Edits to a minibinder against a bacterial STAS domain

The target is a bacterial STAS domain-containing protein, and the binder is a helical minibinder of 87 residues.

Target sequence: MQKYQLPHHLTFNNIKVVYQEVVALIHQGDALEISFDYIDTPNTLCSAFILACIKVSKAHHKKIFFVHVPKGVFVLLEHQDLISVVEGYCS

Starting binder sequence: MEEEEVKKAAKKIAKKFGKSEEELEKILKEAIKHMDNPNGKAFLKKVAKASKLKKKSERKKLLKEYLEEVDDIYAAAGFNKVFKLID

Predicted starting complex, target first:
């Protein structure tokens, strides 16, 4: 299983490069694990990123998992009524 | 041109929701500068549609639908930022 470590922040300046790297890894293998260990300030780009990655992996029949997702990201997802969409992908 | 459309959208949304026009304009501009022209126009149209919905539940539903459909990460991120500000 491929593994990808997110930077400390997702910003408009870096999210394109981060997303492109993740998409490339999704295509290379059968499954990808994405770590939020370094994320110190959860923001709305985190939830947008998770959804975008799930969409890509589903479209190409790949598996994706998000690990060590901070509580703050789940709070954002709950506020947006998106918990059901990420169910089974986060731990 | 496109900048003028962004300013108009930011002004309308800021007035309707009692939020900072400057902050909204910054969010919209930052997201759009990373999109091609068709994607930028579609993004603004969707933001405008969301801002016209009276119920918070309707805006949340539109957000979920848009985030599931859109291919452009900057459109997704920008829409999320607008939604966070107005809701």

The site is mostly helical, with target F12, I15 and K16 on one side, T44 to K55 in the middle, and L76 to V85 on the other. Nothing here has been made or assayed; all structures and outcomes are computed. Each candidate is built on, and compared with, the parent sequence, meaning the best design so far.

1. Y74F removes the hydroxyl from a helix 5 tyrosine that rests against target F12, I15 and K16. The binder's predicted hold on the target loosens. No reliable pose emerges, but since the ring is retained, the polar tip may matter beside K16.

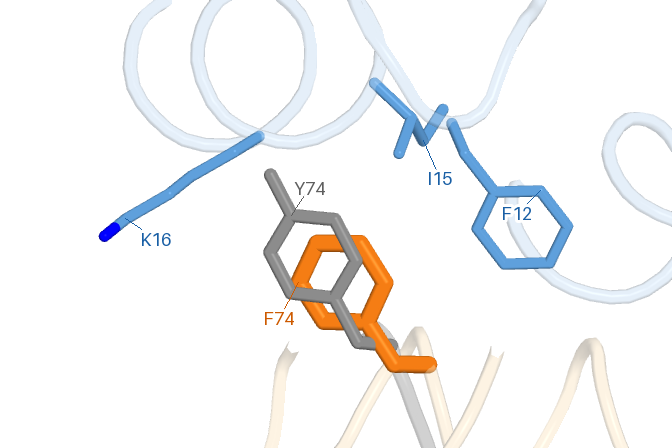
Y74F beside target F12, I15 and K16, with the old side chain gray, the new one orange and target residues blue. These views use one predicted model apiece and draw its polar contacts as dashes; the description keeps to bonds found in a majority of the models.

2. A75V enlarges a helix 5 alanine that has no consistent target contact. The modelled interaction loses strength against the parent sequence. The binder cannot be placed with confidence, and contacts offer no explanation, though valine generally suits a helix less well than alanine.

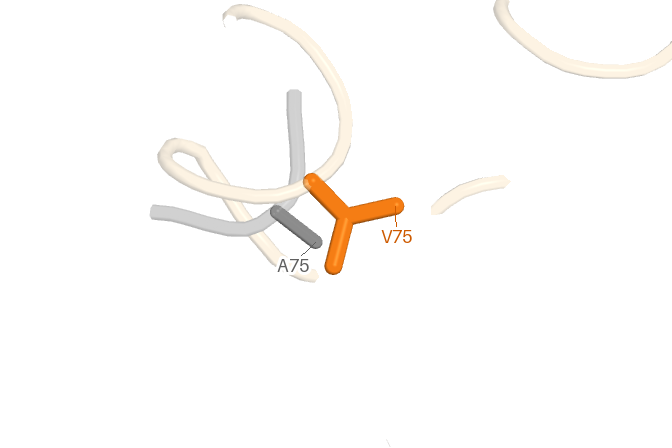
A75V, with no target residue near enough to draw.

3. S20T/K84H changes a loop serine with no lasting target contact and a helix 5 lysine that lies against target T44 and L76. The variant shows improved predicted binding and becomes the parent sequence. H84 keeps only T44, T20 stays off the interface, and binder D87 gains a backbone hydrogen bond with target H79. Neither edit can be credited alone.

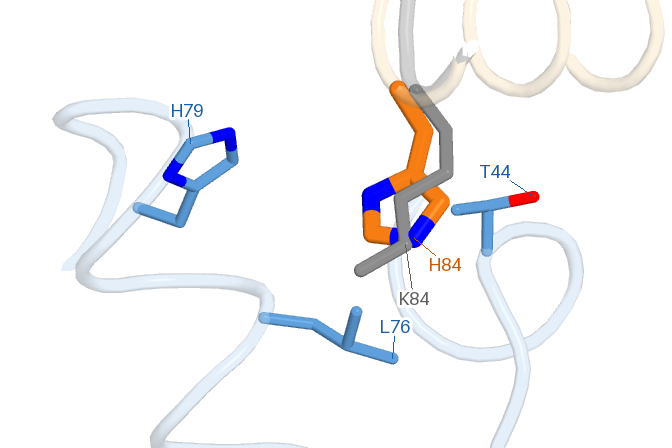
K84H with target T44, L76 and H79.

4. K60E/E68L changes two helix 4 residues. K60 forms a salt bridge with target D81 and a hydrogen bond to the H79 backbone, while the E68 backbone bonds to target K55. With the pair in place, the target is predicted to be engaged worse than by the parent sequence. The pose is uncertain. Repulsion between E60 and D81 is plausible, but E68L may contribute.

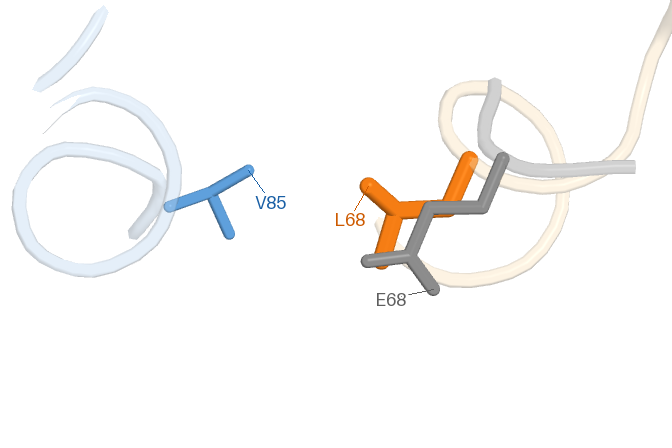
E68L with target V85.

5. L67E puts an acid in place of a helix 4 leucine that touches target L51. Against the parent sequence, the variant loses heavily on predicted affinity. It has no dependable pose, probably because a carboxylate is costly to bury beside a hydrophobic patch.

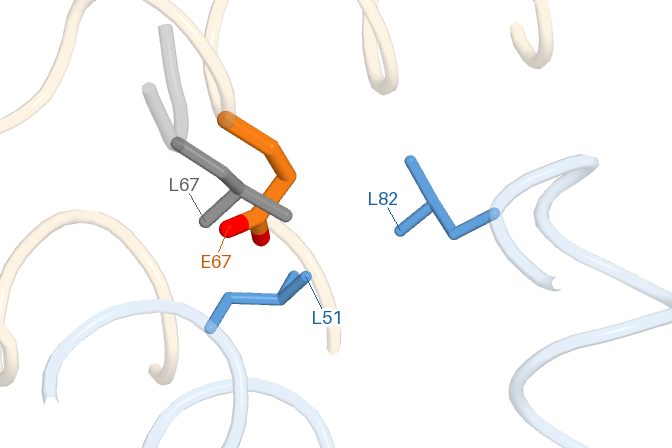
L67E with target L51 and L82.

6. F83H replaces a helix 5 phenylalanine that leans on target Q80. The computed hold on the target loosens sharply. No convincing complex forms. The smaller, more polar ring may weaken packing at the interface or within the binder.

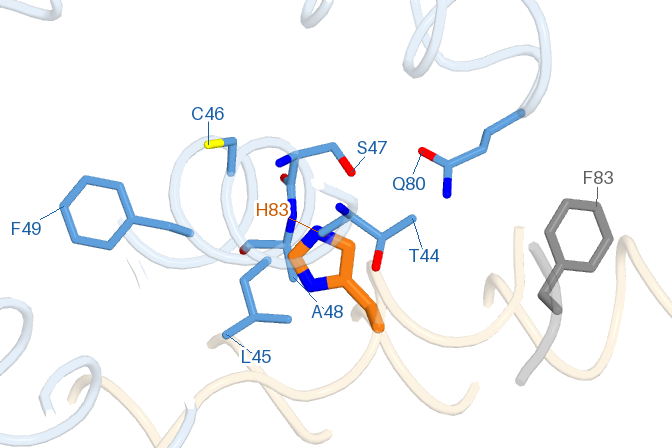
F83H laid onto the earlier design's pose, with target T44 through F49 and Q80.

7. A31M lengthens a helix 2 alanine that sits against target F12. The predicted interaction is weaker than that of the parent sequence. The binder's position is unresolved, and there may be room for little more than a methyl group here.

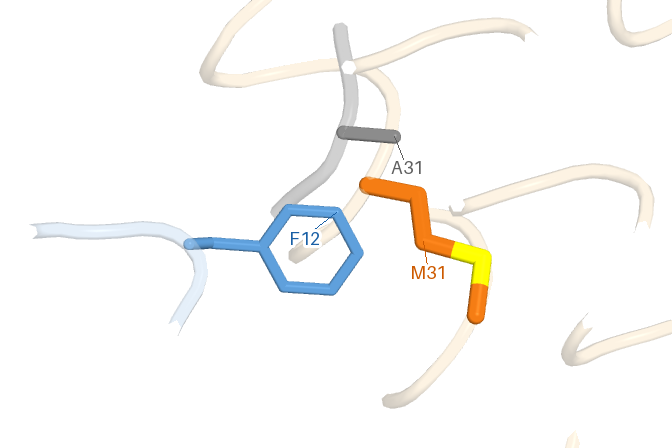
A31M with target F12.

8. Y74L/H84T replaces the tyrosine on target F12, I15 and K16 and the histidine on target T44. The variant shows greatly reduced binding in the prediction. It yields no trustworthy pose. Leucine, like phenylalanine, offers K16 no polar partner, although the two edits cannot be separated.

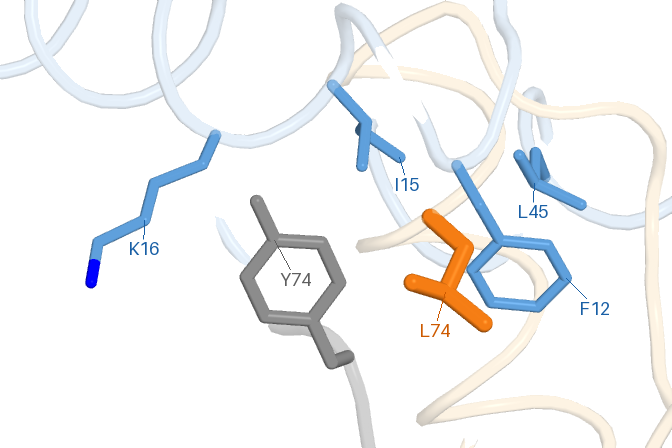
Y74L laid onto the earlier design's pose, with target F12, I15, K16 and L45.

9. K64Y introduces a ring at a helix 4 lysine that lies along target L82 and V85. The target is expected to be engaged less well than by the parent sequence. Y64 keeps both contacts and binder N80 gains a backbone hydrogen bond with target Q80, but binder L67 loses its packing on L51 and N80 its packing on T44. The ring may nudge its neighbours out of place.

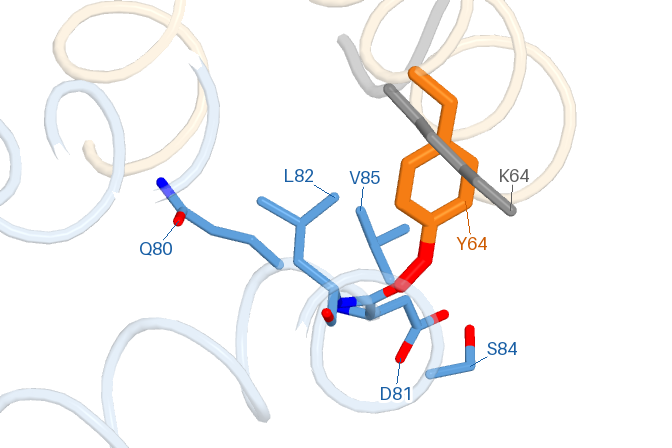
K64Y with target Q80, D81, L82, S84 and V85.

10. I73W enlarges a helix 5 isoleucine nestled against target I15 and Y19. The variant loses to the parent sequence on computed affinity by a wide margin. No pose is credible, suggesting that the indole is too large for this space.

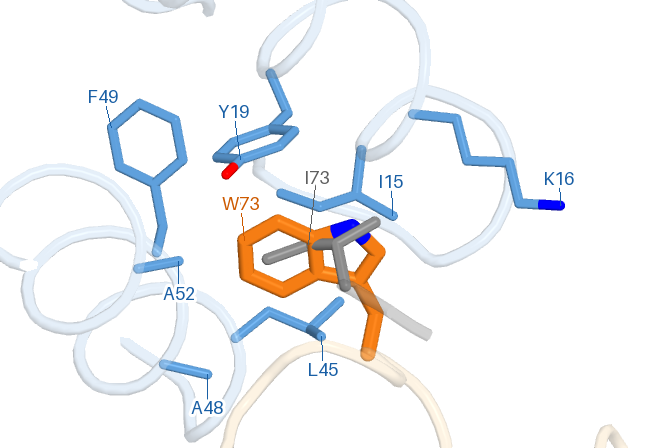
I73W with target I15, K16, Y19, L45, A48, F49 and A52.

11. E68R/I73F reverses the charge of the residue whose backbone bonds to target K55, and puts a ring where I73 meets target I15 and Y19. The predicted hold loosens greatly. The placement is again unreliable. Crowding at 73 would fit the tryptophan result, but R68 could also repel K55.

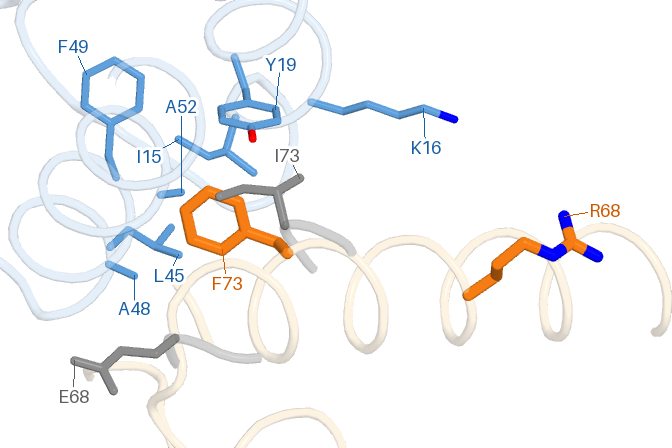
E68R/I73F with target I15, K16, Y19, L45, A48, F49 and A52.

12. A77E adds length and charge to a helix 5 alanine tucked against target F12 and L45. The modelled interaction loses strength against the parent sequence. No firm pose is found, and this close, nonpolar spot probably has neither room nor a partner for an acid.

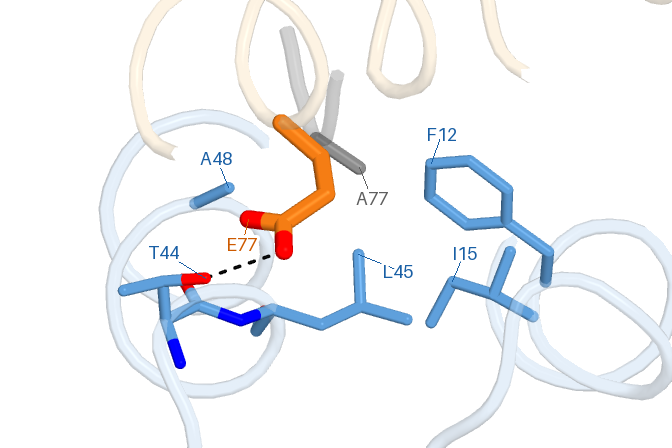
A77E with target F12, I15, T44, L45 and A48.

13. N80F replaces a helix 5 asparagine that touches target T44 and hydrogen bonds to its backbone and to target S47 and Q80. The variant shows much improved predicted binding and becomes the parent sequence. F80 packs among target T44, S47, A48, L51, L76, L77, Q80 and L82. Binder K60 and F83 gain contacts with Q80, and H84 with L76, while binder K64, L67 and E69 lose theirs with V85, L51 and K55, respectively. Filling a leucine-lined pocket apparently outweighs the lost hydrogen bonds.

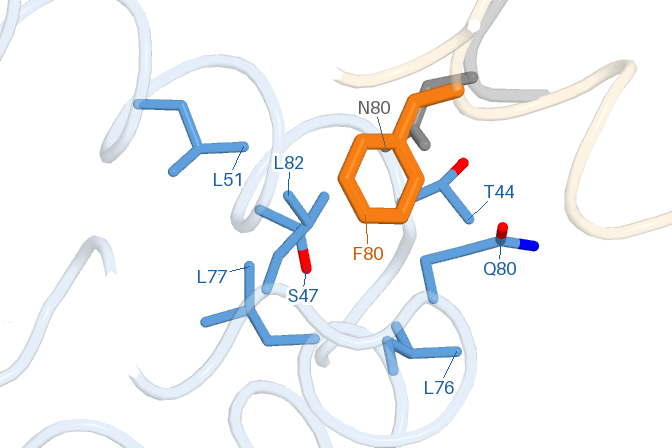
N80F with target T44, S47, L51, L76, L77, Q80 and L82.

14. A31E places an acid at the alanine facing target F12. The target is predicted to be engaged far worse than by the parent sequence. E31 still touches F12, and the binder L67 backbone gains a bond to K55, but binder E30 and A77 lose F12 and I73 loses target K16. As with methionine, a longer side chain probably pushes the surfaces apart.

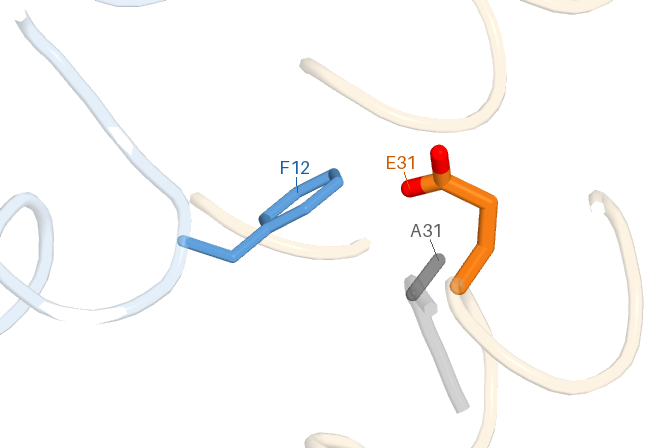
A31E with target F12.

15. Y74D swaps the ring on target F12, I15 and K16 for a short acid. The variant wins on predicted affinity and becomes the parent sequence. D74 forms a salt bridge with K16. Binder H34 gains hydrogen bonds with the F12 backbone and K16, and the L67 backbone gains one with K55. A polar partner for K16 seems more useful than bulk, though phenylalanine and leucine were tried before F80 was present.

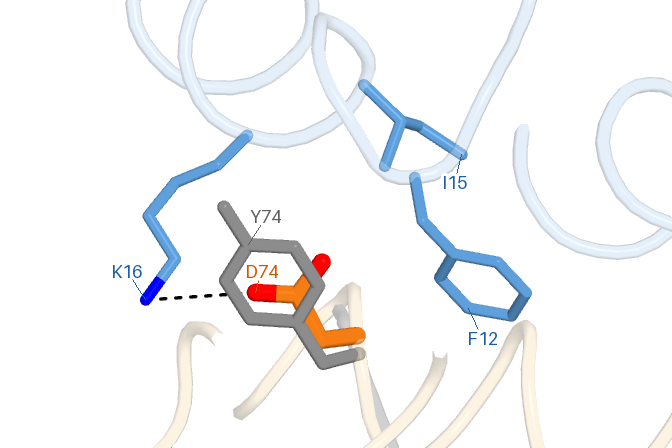
Y74D with target F12, I15 and K16.

16. A76L extends a helix 5 alanine that only grazes target A48. The modelled hold is essentially unchanged, so the parent sequence stays. L76 brushes target A48 and A52, binder K64 gains contacts with D81, and L67 regains L51. However, binder F80 loses target L76 and L77, and E68 loses its bond to K55. The gains and losses appear to cancel.

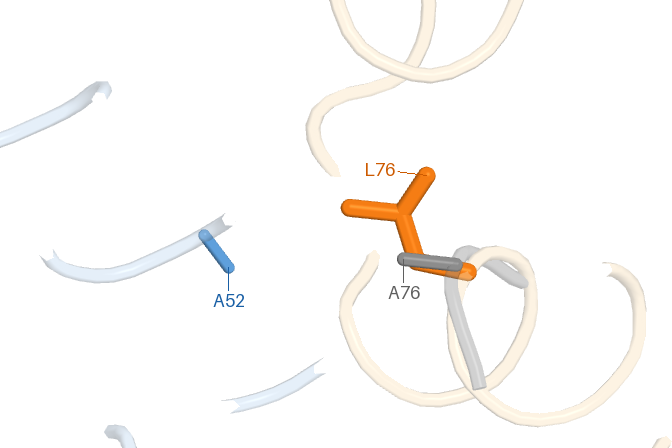
A76L with target A52.

17. L63I moves the branch point of a helix 4 leucine that rests on target Q80. The computed interaction is weaker than that of the parent sequence. I63 hardly reaches Q80, binder L67 loses its bond to K55, and F80 loses target A48. Leucine's shape probably helps seat the binder.

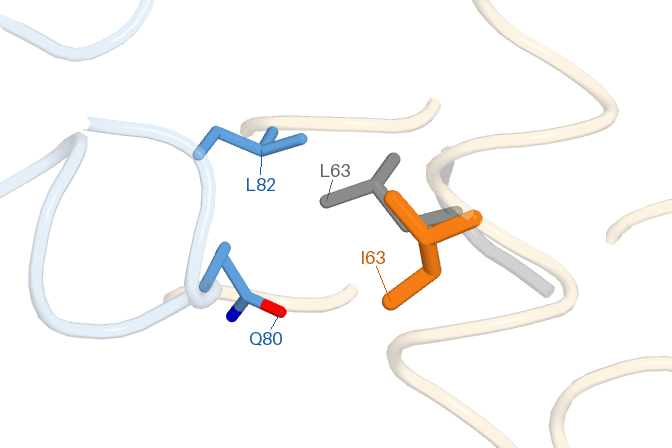
L63I with target Q80 and L82.

18. H34Y replaces a loop histidine that packs against target F12, hydrogen bonds to the F12 backbone and bonds through its own backbone to target K16. The variant shows sharply reduced predicted binding. Y34 keeps the F12 packing and K16 bond and adds packing and a hydrogen bond with target N13, but the F12 backbone bond disappears and binder F80 loses target L76. The imidazole's bond may position the loop in a way the new contacts cannot.

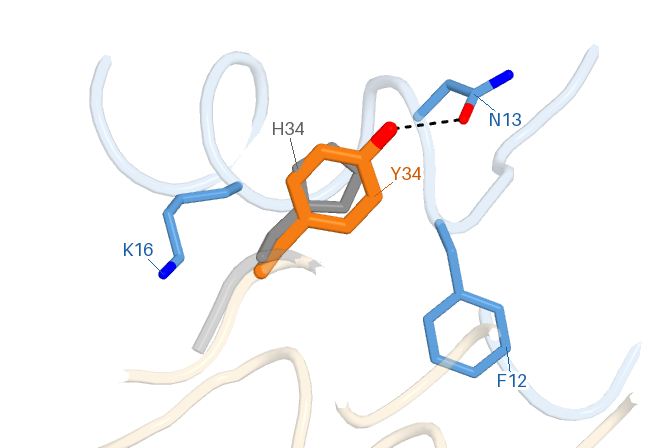
H34Y with target F12, N13 and K16.

19. E65K/L67A changes a helix 4 glutamate with no stable target contact and the leucine whose backbone bonds to target K55. The target is expected to be engaged worse than by the parent sequence. Neither new residue holds a contact. Binder K64 gains a bond to the D81 backbone and F83 packs on Q80, but K60 loses its H79 bond and its packing on Q80 and D81. Helix 4 may shift without the leucine, though neither edit is isolated.

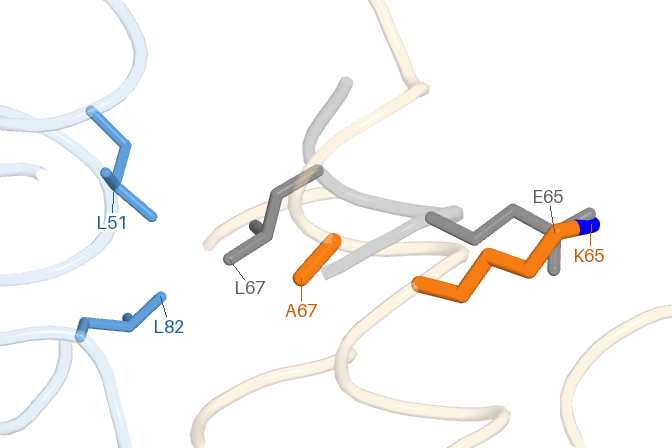
E65K/L67A with target L51 and L82.

The best design is candidate 15, which carries S20T/Y74D/N80F/K84H. It has a confidently modelled interface and is predicted to bind far better than the start.

Final binder sequence: MEEEEVKKAAKKIAKKFGKTEEELEKILKEAIKHMDNPNGKAFLKKVAKASKLKKKSERKKLLKEYLEEVDDIDAAAGFFKVFHLID

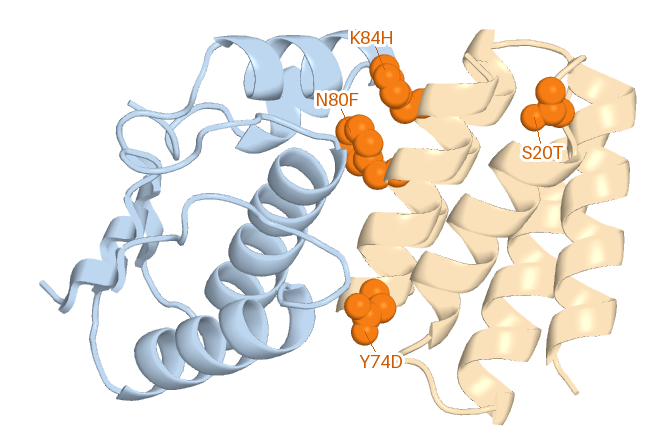
The final complex, with the target pale blue, the binder pale orange and side chains that differ from the start as orange spheres.

For this target, the predictions favor phenylalanine at binder position 80, filling the pocket lined by target L51, L76, L77 and L82, and aspartate at 74, paired with target K16. Around target F12, they favor alanines at 31 and 77 and a histidine at 34 that can bond to the backbone. Binder I73 suits target I15 and Y19, while L63, K64, L67 and F83 each fare better than the replacements tried. The best design also keeps salt bridges from binder K60 to target D81 and from binder D71 to target K55, backbone bonds to K55, and H84 against target T44 and L76, though their separate worth is untested. The predictions discourage longer side chains at 31, large rings at 73, purely nonpolar residues at 74, and acids facing hydrophobic surface at 31, 67 or 77.